The binder covered a patch of strands and loops on an SMI1/KNR4 family protein from an unclassified Butyrivibrio. That surface combined an exposed stretch of methionine and isoleucine, a small glycine-alanine turn and a run of acidic side chains, with helices at its edge.

Target sequence: MNVFNLINKKYKEKISLQEPLNCDDTLPKELIAILGHSNGIMEIMIHPKTGEMMEIGWIIYPYDEIKKWSSYYQNKYGLSGVVFSDDGAGNPFYLFDGKVYEYDPIDNESELIADSLEEFFRN

The starting design was a 93-residue minibinder: EVEISDEELAIVREKVRKEAKNFNISEETLEELVIRLIRDVRRKGRLSRYDAYYYAIKIAGFKSPFFPRLKRFVRRLFRLVKEVAKLIRRLSR

The two are predicted to dock like this:
Amino acid sequence: MNVFNLINKKYKEKISLQEPLNCDDTLPKELIAILGHSNGIMEIMIHPKTGEMMEIGWIIYPYDEIKKWSSYYQNKYGLSGVVFSDDGAGNPFYLFDGKVYEYDPIDNESELIADSLEEFFRN
Amino acid sequence: EVEISDEELAIVREKVRKEAKNFNISEETLEELVIRLIRDVRRKGRLSRYDAYYYAIKIAGFKSPFFPRLKRFVRRLFRLVKEVAKLIRRLSR
Repeated sequence: MNVFNLINKKYKEKISLQEPLNCDDTLPKELIAILGHSNGIMEIMIHPKTGEMMEIGWIIYPYDEIKKWSSYYQNKYGLSGVVFSDDGAGNPFYLFDGKVYEYDPIDNESELIADSLEEFFRN
Repeated sequence: EVEISDEELAIVREKVRKEAKNFNISEETLEELVIRLIRDVRRKGRLSRYDAYYYAIKIAGFKSPFFPRLKRFVRRLFRLVKEVAKLIRRLSR
């Protein structure tokens, strides 16, 4: 199953797509495929009182942010994996051995969230 | 799913009482936000950015996309909800 299609089905019109990026990188193939459709996927909301569009967070980070945050958490916390998003509260979601984890830097804890990126977005 | 029990509500109220001044809203309003988001986590499995922003605007009264202030509020709200959820899990067996 194409994870990009799952994201589109789940969020529908509540996302903003970006220019595609074909990266030649060692990132997990699922992320490379998503970036090939859109270099990052931003969640948006129309303000229910003012009607203005708001960008409320990355569902999938763009390539540069994936590299930046993966390096940041590796250097600062020793986290091994590819950071592709976060929970909106400073807790990154990362891929390791094909599984999705959430890291809590305050408590220094990782939690298995899903057995694959596909499962993570199937909800 | 299952309603919030009296024991769980007591945990919510205690944390809300301690944190409400950091949100610059009433304890009653913050309690409602936290309860709604905990119920959402139980139904959906994870916190929803969309729902948190929606509740912050509709319940807490943010009128405009004055984004840095609203974003900070929602980030703090998420942290509080996750902390309360952890405390509630300690009650479960």

Every structure and outcome here is a computed prediction, with no experimental test behind it. A script chose the substitutions, and each candidate was built from and compared with the best design so far, called the template. The binder met the target mainly through its third and fourth helices and nearby loops.

## Candidate 1: F67L

F67L left the ranking essentially unchanged. In the binder's fourth helix, Phe67 had rested against the target's Met54, Glu55 and Ile56. The smaller leucine reached only Met54, suggesting that the ring's extra reach added little. The starting design remained the template.

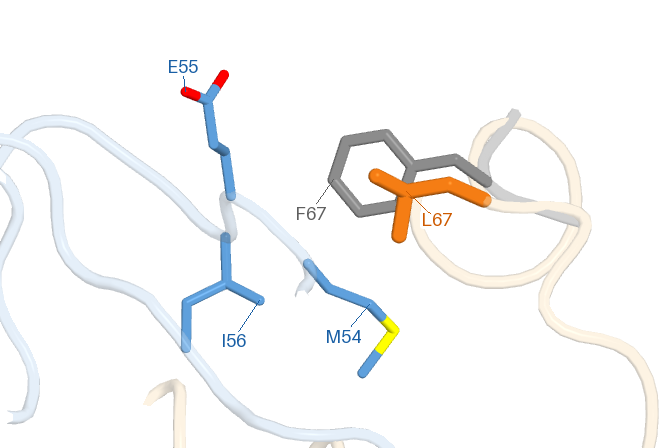
F67L beside the target's Met54, Glu55 and Ile56, with the old side chain in gray, the new one in orange and target residues in blue. Here and below, any dashes link polar atoms that lie close in one sampled model; the text goes by what most predictions agree on, which may be fewer bonds.

## Candidate 2: K86E

With K86E, the design ranked far lower. Lys86, further along the same helix, had formed salt bridges with the target's Asp104 and Asp107, and the variant could not be placed reliably on the target. Reversing the charge probably turned attraction into repulsion.

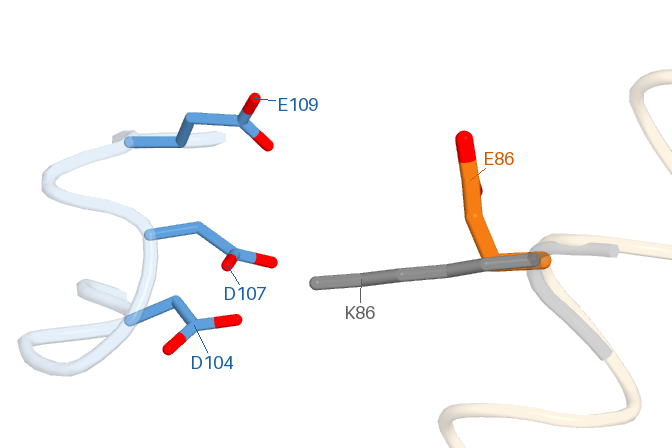
K86E laid onto the earlier design's pose, near the target's Asp104, Asp107 and Glu109.

## Candidate 3: Y53L, K58R, S64K

Combining Y53L, K58R and S64K made the modelled interaction much weaker. In the third helix, Leu53 kept the tyrosine's contact with the target's Ile56 and added Met45, but Arg58 lost the lysine's contact with Pro48. Lys64, in the following loop, no longer grazed the target's His47.

Elsewhere, the binder's Arg46 let go of the target's Phe120, and its Ile57 left Lys49. The interface seemed to loosen, though no single substitution could be blamed.

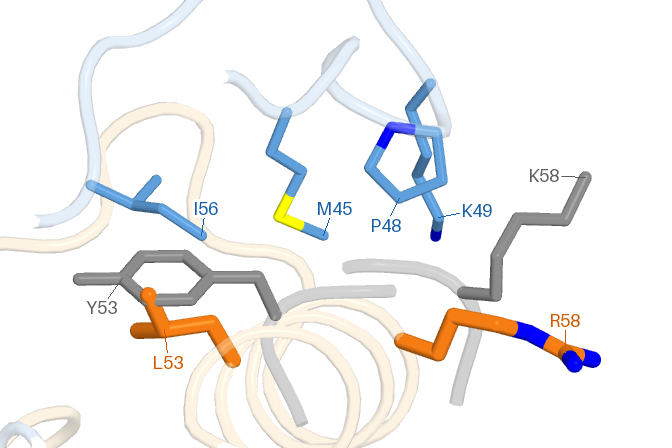
Y53L and K58R with the target's Met45, Pro48, Lys49 and Ile56.

## Candidate 4: I4L, S64A, F67L

I4L, S64A and F67L together ranked level with the template and were not kept. Position 4 made no lasting contact with either side chain, and Ala64 brushed the target's His47 as serine had. Leu67 again retained only the target's Met54.

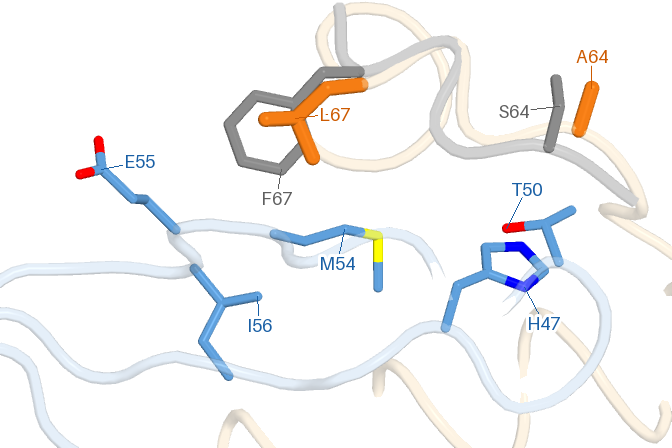
F67L and S64A near the target's His47, Thr50, Met54, Glu55 and Ile56.

## Candidate 5: R46E, R79K, K82V

The candidate carrying R46E, R79K and K82V was predicted to bind far more weakly. No dependable binding arrangement emerged. In the template, the binder's Arg46 had leaned on the target's Phe120 and hydrogen-bonded to its backbone, Arg79 had bonded to the backbone of Ala89, and Lys82 had paired with Asp87 and Glu102.

Removing positive charge opposite an acidic surface was a plausible cause, but the substitutions were not separated.

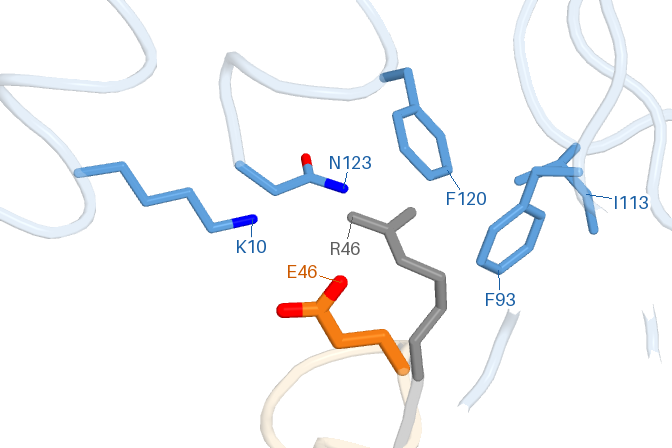
R46E laid onto the earlier design's pose, among the target's Lys10, Phe93, Ile113, Phe120 and Asn123.

## Candidate 6: R49H

R49H alone sent the design far down the ranking. Arg49, in the third helix, had lain across the target's Ile56 and Gly57, formed salt bridges with Glu43 and Asp86, and hydrogen-bonded to the Asp86 backbone. With histidine, the model found no convincing placement. Shorter and usually uncharged, it probably could not replace arginine's combination of reach and charge.

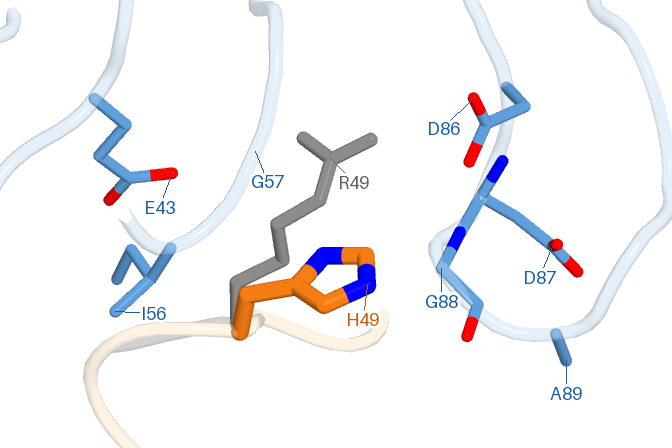
R49H laid onto the earlier design's pose, with the target's Glu43, Ile56, Gly57 and Asp86 through Ala89.

## Candidate 7: S64A

On its own, S64A made no appreciable difference to predicted binding. Serine had only skimmed the target's His47, whereas Ala64 made a backbone hydrogen bond to it. That bond brought no evident gain, and the serine hydroxyl appeared dispensable. The template stayed as it was.

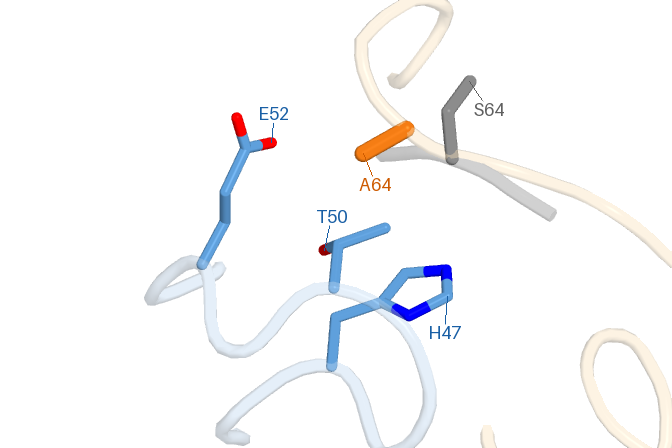
S64A near the target's His47, Thr50 and Glu52.

## Candidate 8: R46Y, I57L, R75V

The modelled interaction held steady with R46Y, I57L and R75V. Tyr46 gave up the target's Phe120 and only grazed Lys10 and Asn123. Leu57 sat more loosely than isoleucine had against the target's His47 to Lys49 stretch, while Val75 preserved the contact with Ala89.

The binder's Lys58 left the target's Pro48, but Phe62 settled against Pro48 and Lys49, and Arg89 paired with Glu111. Gains may have offset losses, and the set was not kept.

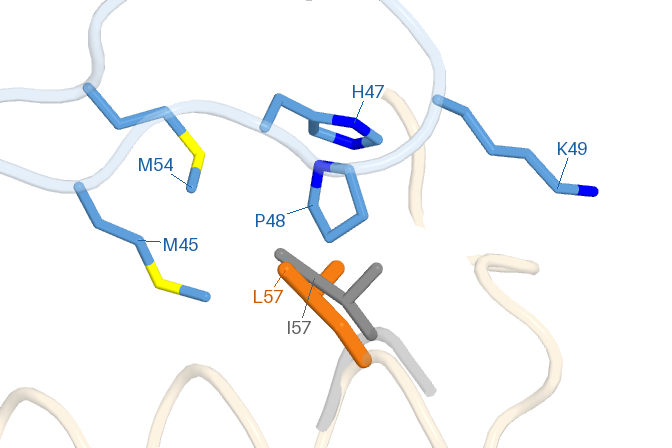
I57L with the target's Met45, His47, Pro48, Lys49 and Met54.

## Candidate 9: I57S, K58E, K63P

I57S, K58E and K63P produced a design that ranked lower. Ser57 still met the target's His47 and Pro48 but lost Lys49. Glu58 traded contact with the target's Pro48 for a backbone hydrogen bond to Lys49, and Pro63 remained peripheral in its loop.

New contacts elsewhere, including the binder's Leu70 against the target's Met54, did not rescue it. Less hydrophobic bulk at position 57 or a stiffer loop might have contributed.

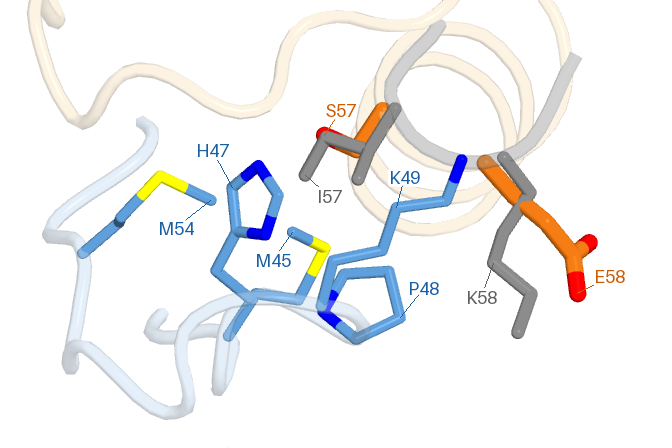
I57S and K58E beside the target's Met45, His47, Pro48, Lys49 and Met54.

## Candidate 10: R46Y, F62W, R79Y

Predicted binding weakened sharply with R46Y, F62W and R79Y. Tyr46 made no persistent contact, and Trp62 only brushed the target's His47, as phenylalanine had. Tyr79 exchanged arginine's hydrogen bond to the target's Ala89 backbone for contact with Ile106. Since R46Y had been tolerated in candidate 8, suspicion fell more on the other substitutions or on the combination.

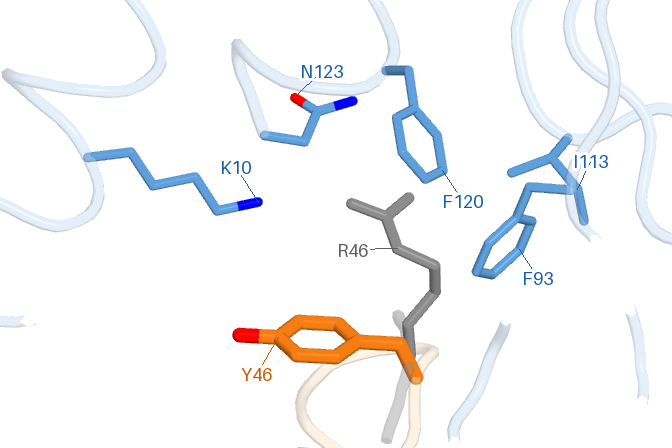
R46Y with the target's Lys10, Phe93, Ile113, Phe120 and Asn123.

## Candidate 11: F67L, R75Q, K86L

F67L, R75Q and K86L together ranked far below the template. Leu67 kept the target's Met54 and Gln75 kept Ala89, but Leu86 lost the salt bridges to Asp104 and Asp107. The binder's Leu70 gained the target's Met54, while Arg46 stopped resting on Phe120.

F67L had been neutral alone, and position 75 had accepted valine. The missing charge at 86 was therefore the likeliest cause, consistent with K86E.

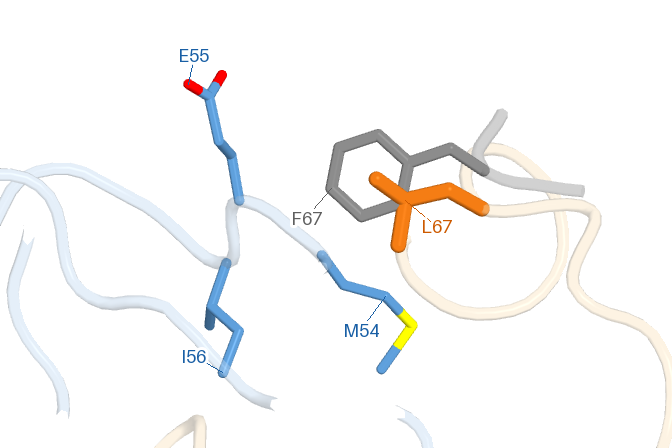
F67L beside the target's Met54, Glu55 and Ile56.

## Candidate 12: F78L

The F78L variant was predicted to bind more tightly, and it became the template. In the fourth helix, Phe78 had covered the target's Asp87, Gly88 and Ala89, whereas leucine rested on Gly88 alone. Reduced contact did not itself explain the gain. Perhaps the smaller side chain let the helix sit more comfortably against this turn.

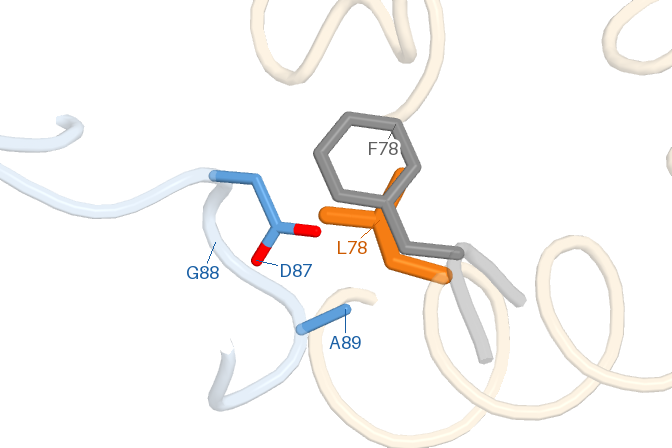
F78L against the target's Asp87, Gly88 and Ala89.

## Candidate 13: V34I, Y50A, R89K

V34I, Y50A and R89K ranked about even with the new template and were left behind. Position 34, in the second helix, stayed out of the interface. Ala50 gave up most of the tyrosine's contact with the target's Lys14, Met45 and Ile56, while Lys89 formed a salt bridge with Glu111, which arginine had only approached. That pairing may have compensated for the missing ring.

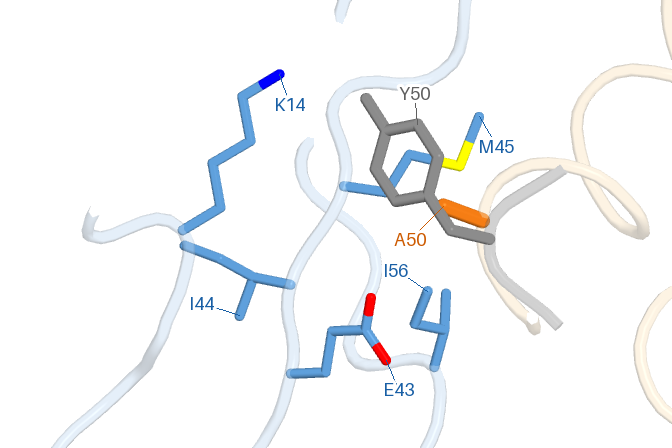
Y50A with the target's Lys14, Glu43, Ile44, Met45 and Ile56.

## Candidate 14: V41A, R46K, Y50A

The modelled interaction got weaker with V41A, R46K and Y50A. Position 41 had no lasting target contact before or after, and Ala50 again made only glancing ones. Lys46 lost arginine's hold on the target's Phe120 while staying near the like-charged Lys10.

The binder's Tyr54 also left the target's Met45, although Arg49 and Tyr53 found new neighbors. The losses may have added up, but their shares were unresolved.

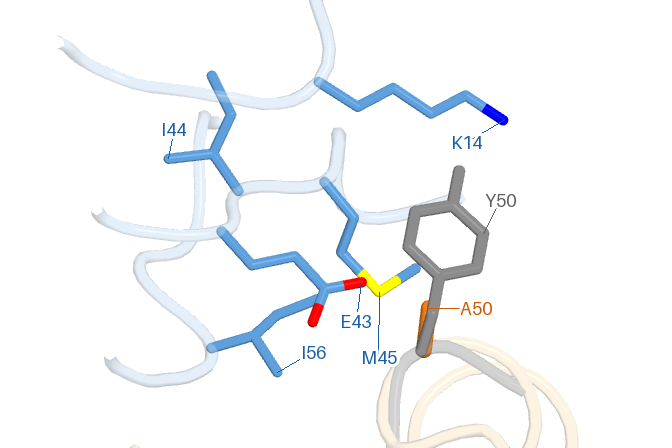
Y50A near the target's Lys14, Glu43, Ile44, Met45 and Ile56.

## Candidate 15: Y53F, K58Q, F67L

Y53F, K58Q and F67L neither raised nor lowered the ranking appreciably, so the template stood. Phe53 kept the target's Ile56 and added Met45, Gln58 kept Pro48, and Leu67 held Met54 while losing Glu55. With the nonpolar contacts largely preserved, neither the hydroxyl at 53 nor the charge at 58 seemed necessary.

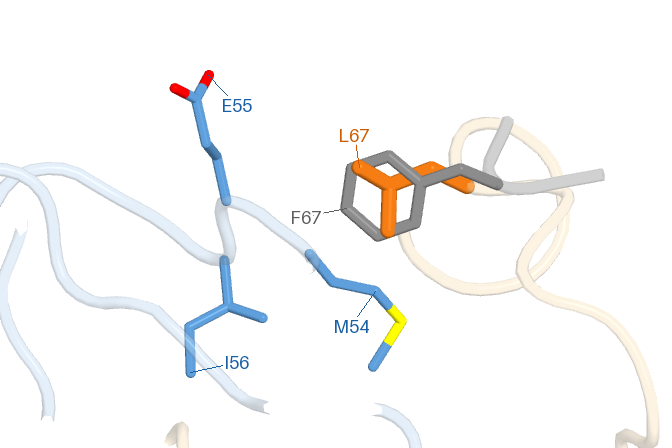
F67L with the target's Met54, Glu55 and Ile56.

## Candidate 16: R49Y, Y54E, F67Y

With R49Y, Y54E and F67Y, the design was predicted to bind much more weakly. Tyr49 made extensive contact, including hydrogen bonds to the target's Asp86 and Gly88, but could not preserve arginine's salt bridge with Glu43. Glu54 kept the target's Met45 and lost Pro48, while Tyr67 hydrogen-bonded to the Glu55 backbone.

Losing the charge at 49 fitted the R49H result, although placing glutamate against a nonpolar patch could also have hurt.

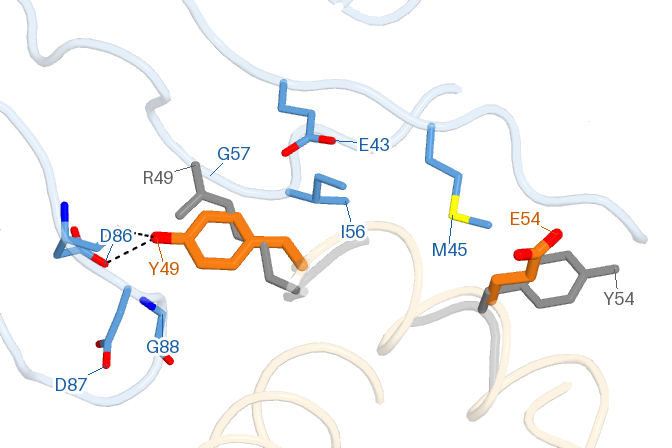
R49Y and Y54E with the target's Glu43, Met45, Ile56, Gly57, Asp86, Asp87 and Gly88.

## Candidate 17: D40S, K58Q, S64A

D40S, K58Q and S64A strengthened the modelled interaction, and all were carried into a new template. Position 40, in the second helix, remained out of contact. Gln58 only skimmed the target's Pro48 and Lys49, and Ala64 drew away from His47.

The gains appeared elsewhere: the binder's Leu47 met the target's Asp87, Ile57 made a backbone hydrogen bond to Lys49, and Arg90 paired with Asp107. Meanwhile, the binder's Arg49 lost its links to the target's Glu43 and Trp58. A small shift in seating might explain this, but no substitution could take the credit alone.

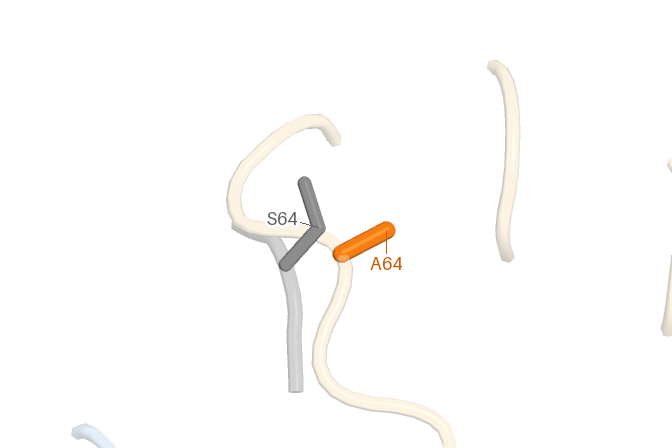
S64A, with no target residue close enough to be drawn.

## Candidate 18: I35T, R46K, Y53F

The combination of I35T, R46K and Y53F ranked lower and was dropped. Position 35 stayed clear of the target, and Phe53 retained its contact with the target's Ile56. Lys46 again lost the target's Phe120 while remaining near Lys10.

The binder's Arg49 switched from the target's Asp86 to Glu43, and Leu47 left Asp87. R46K had now featured in two weaker predictions, though never alone.

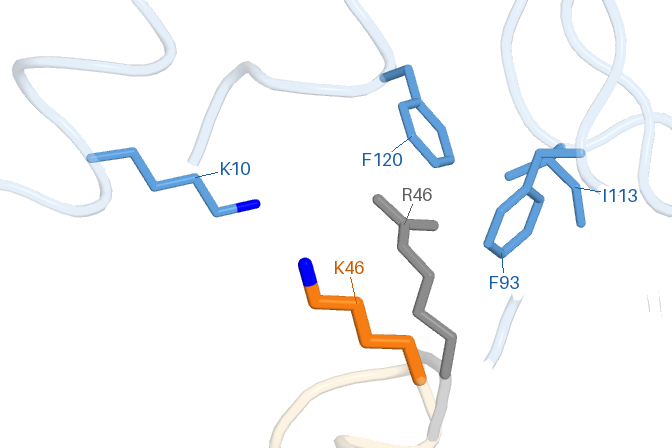
R46K among the target's Lys10, Phe93, Ile113 and Phe120.

## The final design

Candidate 17 was the best overall, carrying D40S, K58Q, S64A and F78L. It ranked far higher than the starting design, with a confidently predicted interface.

Final sequence: EVEISDEELAIVREKVRKEAKNFNISEETLEELVIRLIRSVRRKGRLSRYDAYYYAIQIAGFKAPFFPRLKRFVRRLLRLVKEVAKLIRRLSR

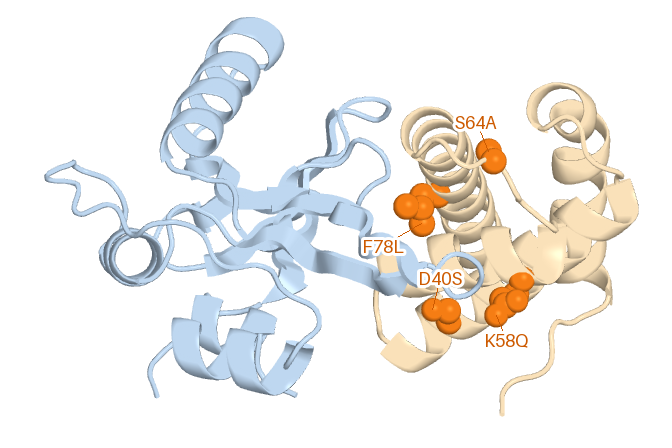
The final complex, with the target in pale blue, the binder in pale orange and side chains that differ from the start as orange spheres.

## What the target wanted

Above all, the predictions favored positive side chains facing the target's acidic residues. The clearest cases were the binder's Arg49, near the target's Asp86 and Glu43, and Lys86, opposite Asp104 and Asp107. Every candidate that replaced either ranked far lower. The binder's Lys82, Arg89 and Arg90 extended this pattern to the target's Asp87, Glu102, Glu111 and Asp107, with less direct evidence for each.

Over the target's Met45, Pro48, Met54 and Ile56, the predictions favored nonpolar or aromatic cover, supplied by binder positions 50, 53, 54, 57 and 67. This region allowed some latitude, including leucine at 67 and, in one combination, alanine at 50. Against the target's Gly88 turn, leucine at binder position 78 was preferred to phenylalanine.

The predictions argued against removing or reversing the charges at binder positions 49 and 86. More tentatively, since these changes came only in combinations, they disfavored lysine at 46, replacing Arg79 or Lys82, and putting glutamate at 54 or serine at 57.